The starting design is a 74-residue minibinder that lays two helices against its target, a glutaredoxin domain-containing protein from Chlamydomonadales.

Starting design: DIYRYINFKKRVEKELDIIQDYLDLIPEEKEKFEKGVKEGRIDINVLLEIVDLIIYLRNAILKLKRIIINFLNQ

Target: MATHAVSWTRQAFSAASRLPARAAPRKLVVRTMASTTKADAIKATVADNKVVVYSKTHCPYCTRVKGLFTELKVPHKVLELDTMGAEGAEFQDALQPMTGRRTVPQVFVGGKFIGGCDDTMALHSAGKLKTVLGEVGISI

Co-folded model of the target and the binder:
Amino acid sequence: MATHAVSWTRQAFSAASRLPARAAPRKLVVRTMASTTKADAIKATVADNKVVVYSKTHCPYCTRVKGLFTELKVPHKVLELDTMGAEGAEFQDALQPMTGRRTVPQVFVGGKFIGGCDDTMALHSAGKLKTVLGEVGISI
Amino acid sequence: DIYRYINFKKRVEKELDIIQDYLDLIPEEKEKFEKGVKEGRIDINVLLEIVDLIIYLRNAILKLKRIIINFLNQ
Repeated sequence: MATHAVSWTRQAFSAASRLPARAAPRKLVVRTMASTTKADAIKATVADNKVVVYSKTHCPYCTRVKGLFTELKVPHKVLELDTMGAEGAEFQDALQPMTGRRTVPQVFVGGKFIGGCDDTMALHSAGKLKTVLGEVGISI
Repeated sequence: DIYRYINFKKRVEKELDIIQDYLDLIPEEKEKFEKGVKEGRIDINVLLEIVDLIIYLRNAILKLKRIIINFLNQ
């Protein structure tokens, strides 16, 4: 099944903006700001880079996805979450509500989540990865 | 000695994180296989990926065992 490329930014944050601003305890505000900060960092990263791979250095599926993009000569930004200490786990926690998954790899093209390793390989085998990359100006 | 214990703890925590990653991936592949079965499809490639994840998990467990044994032998 093809993944549905959905703009998640507006929908994910409209519910969060309803939190009570004046009455929010400092604990709730800190928690909301921390979650929003990593989610905002993810949104900025995937907006600023045509292809982004959230990864861990030990993960063979991550290696497989990075290898595919390297073989296709596709520039891609890699975030190796296992090298970031506790911040890496915070990124995984922030990714889960955005994409429905906590596991790596998580691949973004043109700011849209296209899936993990199997999803990316399936798009490539079907010729659809070429189309998705073409939409952001990458010719393979 | 305290540096030896700190290093041991750090290596154990790293391998446990790796083990947990594979444990989290296996249910995702299983769900993919089960969805295929509901659609009337037996996807052998998904089964092979599950087997590969189990092999990777086994290797991470064996590495953790070696780390523990090496610590005990010192």

Along the binder's first helix, D17 and D21 form salt bridges with target K56, while I18 and D21 meet target H58. Further on, L25 rests against the target's Y61 and T103, E28 hydrogen-bonds to that threonine, and K32 pairs with target D118. The second helix sets E49 beside target R64 and L53 against target Y61. All structures here are model-generated, and effects on binding are predicted from them, not measured.

What happens with I18N/D21Q/Y22V/E49M?

Prediction: A large loss. The model cannot place this variant reliably. The substitutions remove the acids paired with target K56 and R64 and replace the side chains lying against target H58 and P60, so no single one can be blamed.

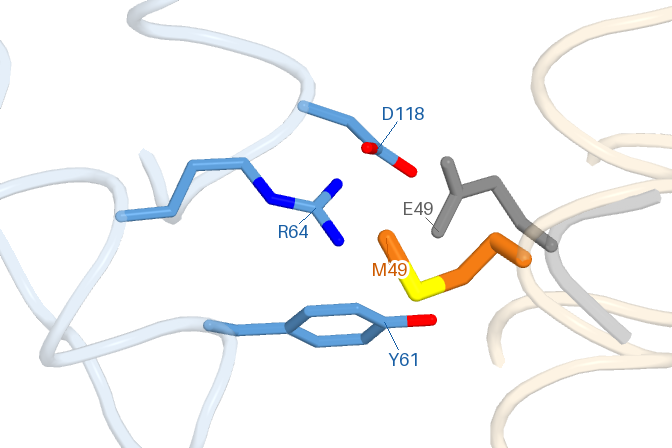
E49M near target Y61, R64 and D118, overlaid on the earlier pose, with the old side chain gray, the new orange and target residues blue. Only one of the repeated predictions is pictured each time, with dashes for its possible hydrogen bonds; a bond that most other predictions lack is treated as absent in the text.

How does I18S/D21Y fare?

Prediction: It is far less likely to bind, by the model, and no dependable pose emerges. Serine probably cannot cover target H58 as isoleucine does, and tyrosine lacks the charge to pair with target K56.

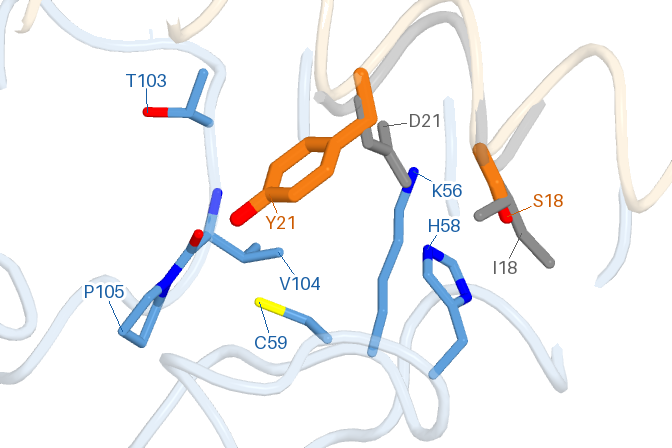
I18S/D21Y overlaid on the earlier pose, near target K56 and H58.

What about E29R/E49D?

Prediction: This variant comes out ahead and becomes the parent sequence. Both glutamates sit near the target's acidic D118 in the starting design. Now R29 forms a salt bridge with it, while the shorter D49 keeps the bridge to target R64 without crowding D118, though the hydrogen bond to target Y61 goes. Better charge matching is the likely reason. The binder also shifts, moving its Y22 from target P60 to H58.

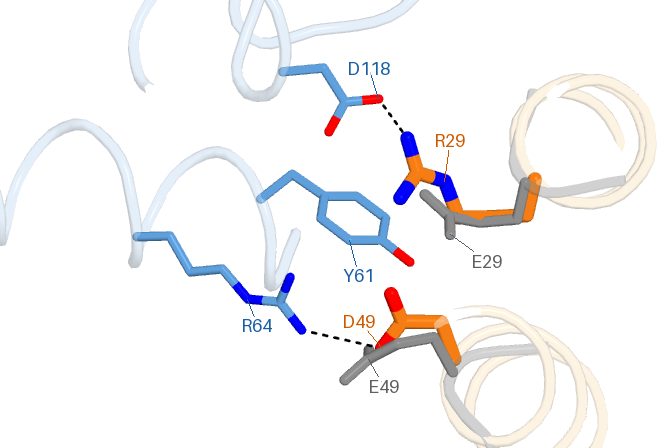
E29R/E49D near target Y61, R64 and D118, with the old binder overlaid on the new pose.

Where does D24Y/R29W lead?

Prediction: To a large loss, with no trustworthy pose. Binder D24 only grazes the target, but tryptophan at 29 cannot sustain the salt bridge to target D118. Either new ring might also be hard to fit.

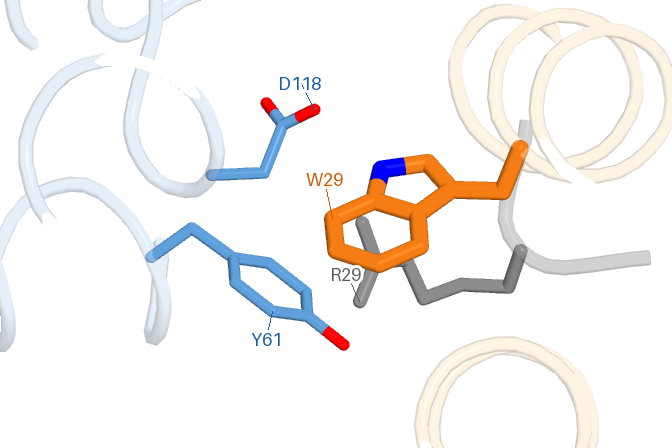
R29W with target Y61 and D118.

And Y22H/R29M?

Prediction: It falls far behind, and its placement is uncertain. Methionine offers target D118 no positive charge, and histidine may not reproduce the contacts of binder Y22 with target H58.

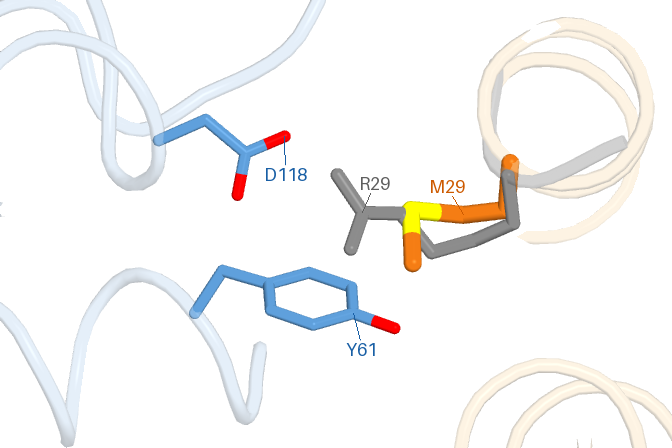
R29M overlaid on the earlier pose, near target Y61 and D118.

What does D24H/E28H do?

Prediction: Computed affinity decreases sharply. H24 settles against target T103, but H28 gives up the glutamate's hydrogen bond and packing there. As the binder shifts, its L25 also leaves T103 and its D21 loses packing against target K56. The new contacts apparently cannot compensate.

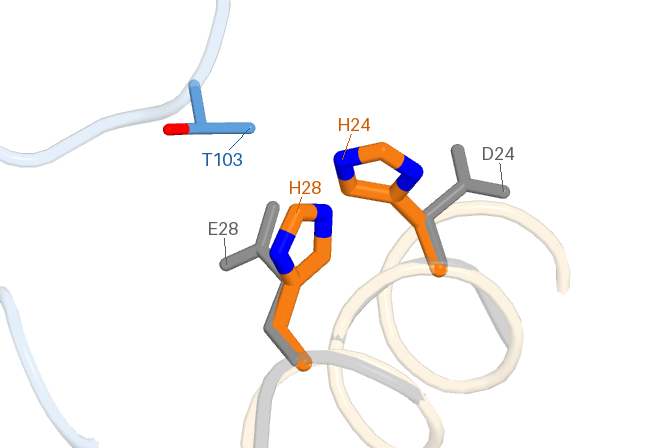
D24H/E28H near target T103, with the old binder overlaid on the new pose.

Which way does D17A/D52M go?

Prediction: A gain, and both substitutions are carried forward. Alanine surrenders a salt bridge to target K56, while M52 reaches target P60, where the aspartate has no lasting contact. In the adjusted pose, binder D49 also leans on target Y61. Added nonpolar contact may outweigh the lost bridge, especially as binder D21 still pairs with that lysine.

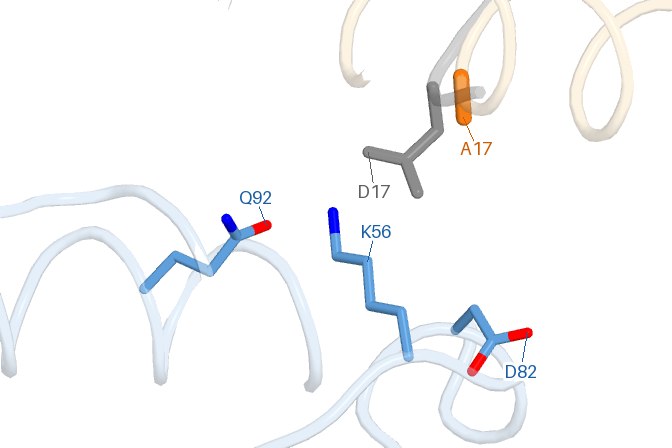
D17A with target K56, D82 and Q92.

What should we expect from D49E/L53V?

Prediction: The variant comes out behind. Despite having the same charge, the longer E49 loses the salt bridge to target R64, and both new side chains merely brush target Y61. Binder L25 also slips off target T103. Side-chain length seems to matter here.

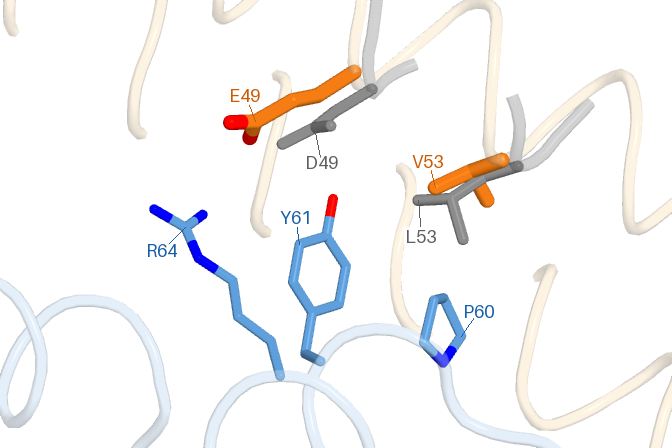
D49E/L53V with target P60, Y61 and R64.

How about Y22Q/D49I?

Prediction: Binding is much less likely, by the model, which finds no convincing arrangement. The variant lacks both the ring that lies against target H58 and the acid that pairs with target R64; either absence could contribute.

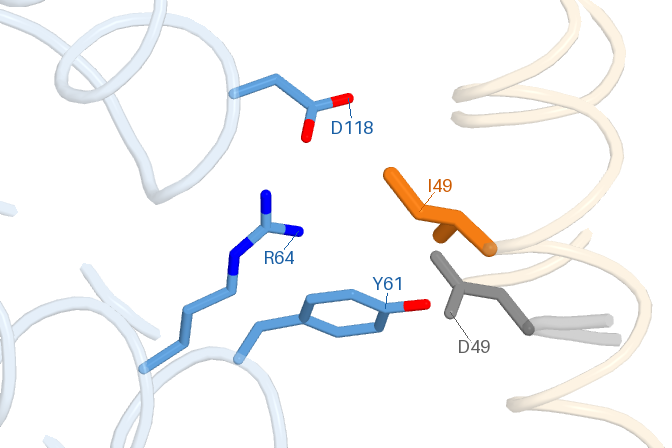
D49I with target Y61, R64 and D118.

What comes of L25W/K35R/K65A/N70D?

Prediction: Modelled affinity increases, making this the parent sequence. Like leucine, W25 touches target Y61 and T103, but its broad ring also reaches H58 and C59, and its ring NH can supply the new hydrogen bond to the target's V104 backbone. The binder shifts, and its D21 and Y22 lose some contact with H58. The other three positions make no lasting target contact, so tryptophan is the probable contributor, though it is not tested alone.

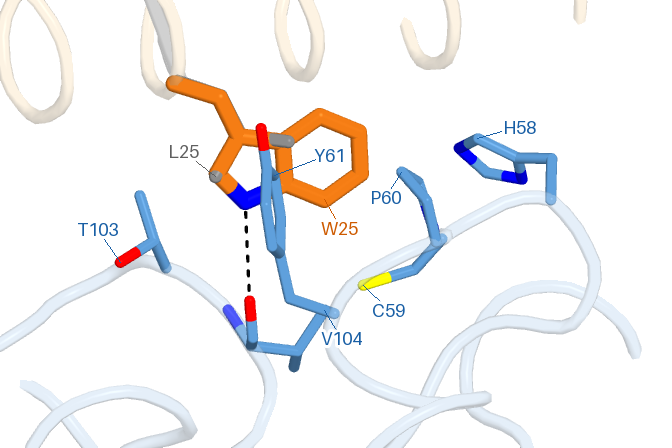
L25W with target H58, C59, P60, Y61, T103 and V104.

What follows from R29I/D49R?

Prediction: A large loss. R49 takes over the salt bridge to target D118 from position 29, but target R64 loses its partner and I29 hardly reaches target Y61. The shifted binder also lifts W25 off target H58 and L53 off Y61. One bridge apparently cannot replace two.

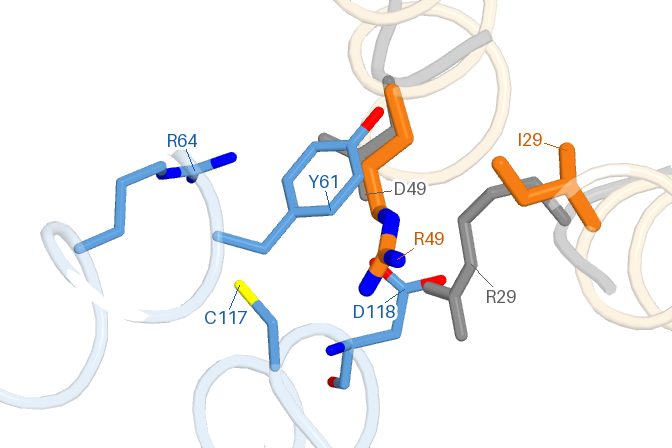
R29I/D49R near target Y61, R64 and D118, with the old binder overlaid on the new pose.

Where does E28S/L53Y land?

Prediction: Far behind the parent sequence. The short serine loses hold of target T103, Y53 lies against target P60 instead of Y61, and binder W25 leaves Y61 too. New hydrogen bonds elsewhere do not seem to repay these losses.

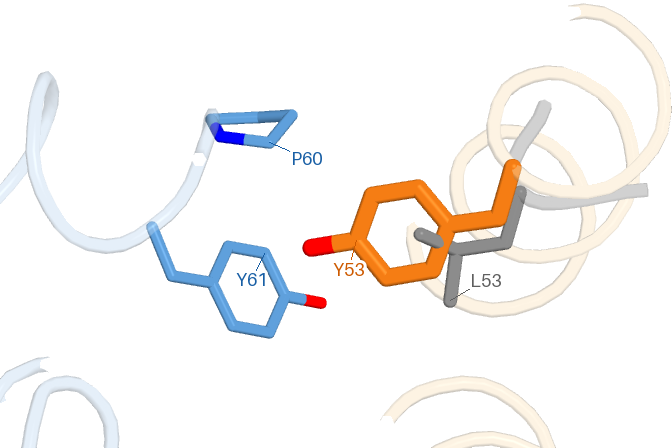
L53Y with target P60 and Y61.

What is the effect of Y22S/K32Y?

Prediction: Expected affinity decreases steeply. Binder Y22 has little contact left to lose. Y32 still touches target D118 but cannot form lysine's salt bridge, and binder R29 now sits near the like-charged target R64. Poorer charge pairing is a plausible cause.

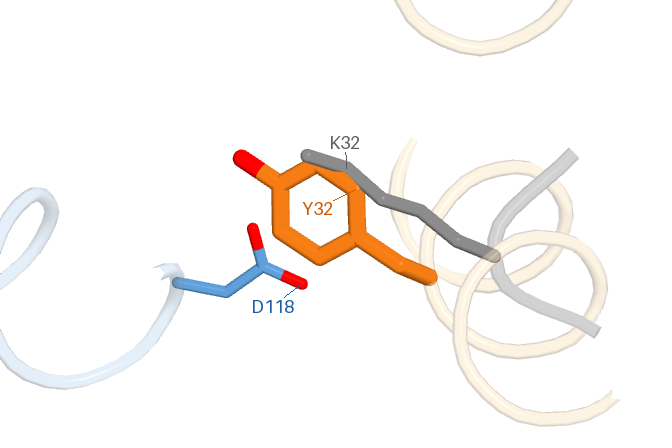
K32Y with target D118.

And if the substitutions are D1N/W25I?

Prediction: The variant is far less likely to bind, by the model. Position 1 stays out of the interface, while I25 keeps only target Y61 among tryptophan's partners. Losing the broad ring and its hydrogen bond probably explains the drop.

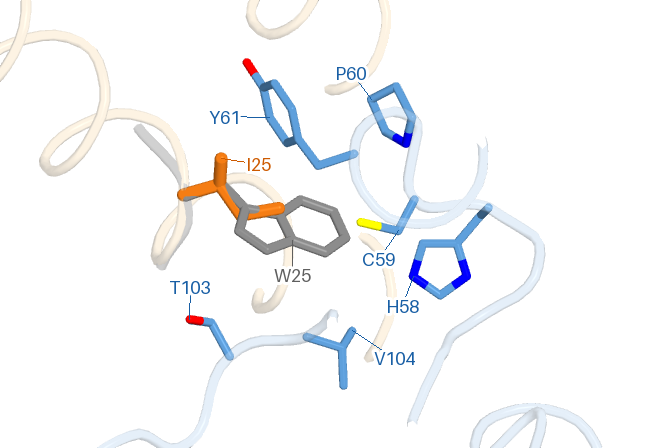
W25I with target H58, C59, P60, Y61, T103 and V104.

How does R29I/D49L compare?

Prediction: It comes out far behind. I29 touches target Y61, L49 nestles against the target's Y61, C117 and D118, and the shifted binder pairs E28 with target R101. Yet both substituted positions lose their salt bridges, and packing is lost elsewhere. Nonpolar contact seems a poor exchange for matched charges here.

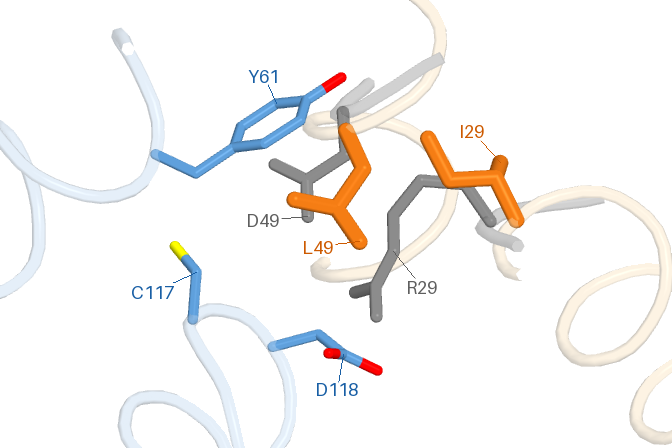
R29I/D49L near target Y61, C117 and D118, with the old binder overlaid on the new pose.

What does the model make of I18L/D21L/D24F/D49M?

Prediction: A large loss, without a reliable pose. Three acids become nonpolar, including the partners of target K56 and R64. Those missing bridges are reasonable suspects, but the four effects cannot be separated.

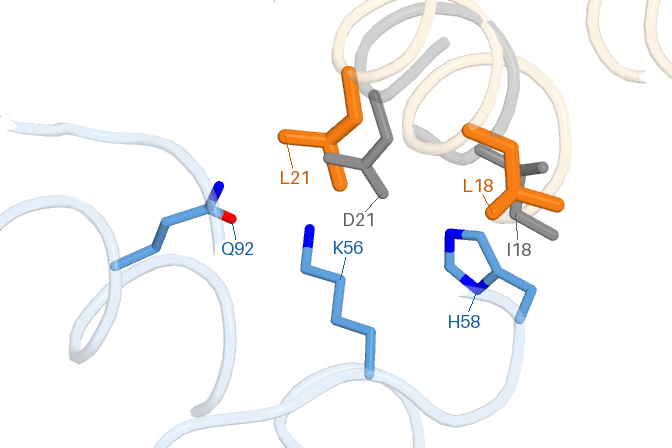
I18L/D21L overlaid on the earlier pose, near target K56, H58 and Q92.

What happens with W25F/E39Q?

Prediction: Computed affinity decreases greatly. Position 39 has no stable target contact either way. F25 retains target C59 and Y61 but loses H58, T103 and the hydrogen bond to V104, and binder E28 lets go of T103 as well. An aromatic ring alone appears insufficient without tryptophan's size and NH group.

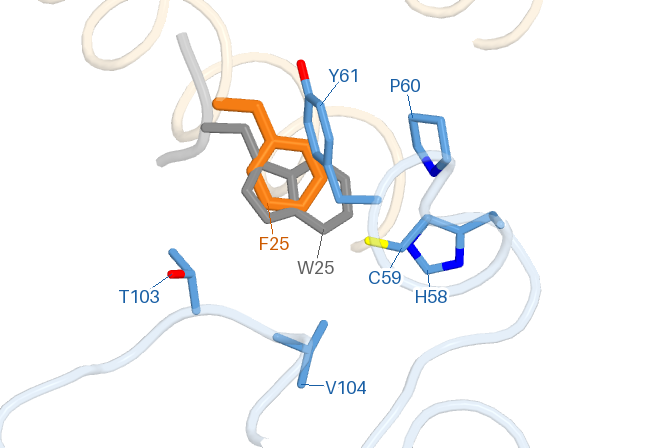
W25F with target H58, C59, P60, Y61, T103 and V104.

The best design overall carries D17A/L25W/E29R/K35R/E49D/D52M/K65A/N70D and comes out far ahead of the start in the prediction, with a confidently modelled interface.

Final design: DIYRYINFKKRVEKELAIIQDYLDWIPERKEKFERGVKEGRIDINVLLDIVMLIIYLRNAILKLARIIIDFLNQ

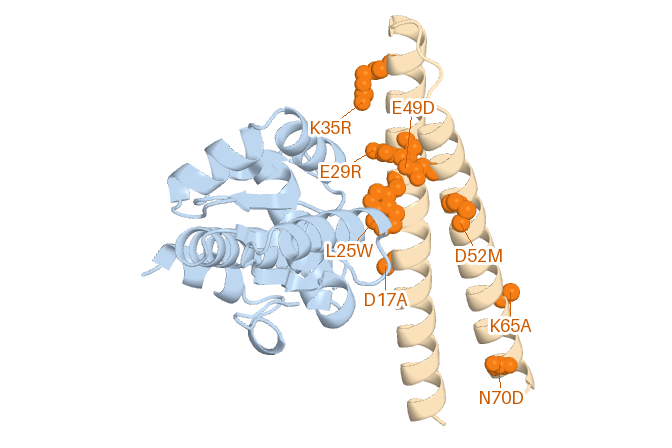
The final complex, with the target pale blue, the binder pale orange and side chains that differ from the start as orange spheres.

So what does this target want from a binder? The predictions favor tryptophan at binder position 25, spanning the target's H58, C59, Y61 and T103 and hydrogen-bonding to its V104 backbone. Around it they favor complementary charges: D21 for target K56, the short acid D49 for target R64, and R29 and K32 for target D118. Binder E28 adds a hydrogen bond to target T103, while the nonpolar I18 and L53 cover target H58 and Y61.

Since every variant combines substitutions, these individual preferences are inferences. They argue against placing acids close to target D118, shrinking binder residue 25, or disturbing the contacts of E28 and L53. They also argue against trading the charges at 21, 29, 32 and 49 for nonpolar or aromatic side chains, even where those add contacts.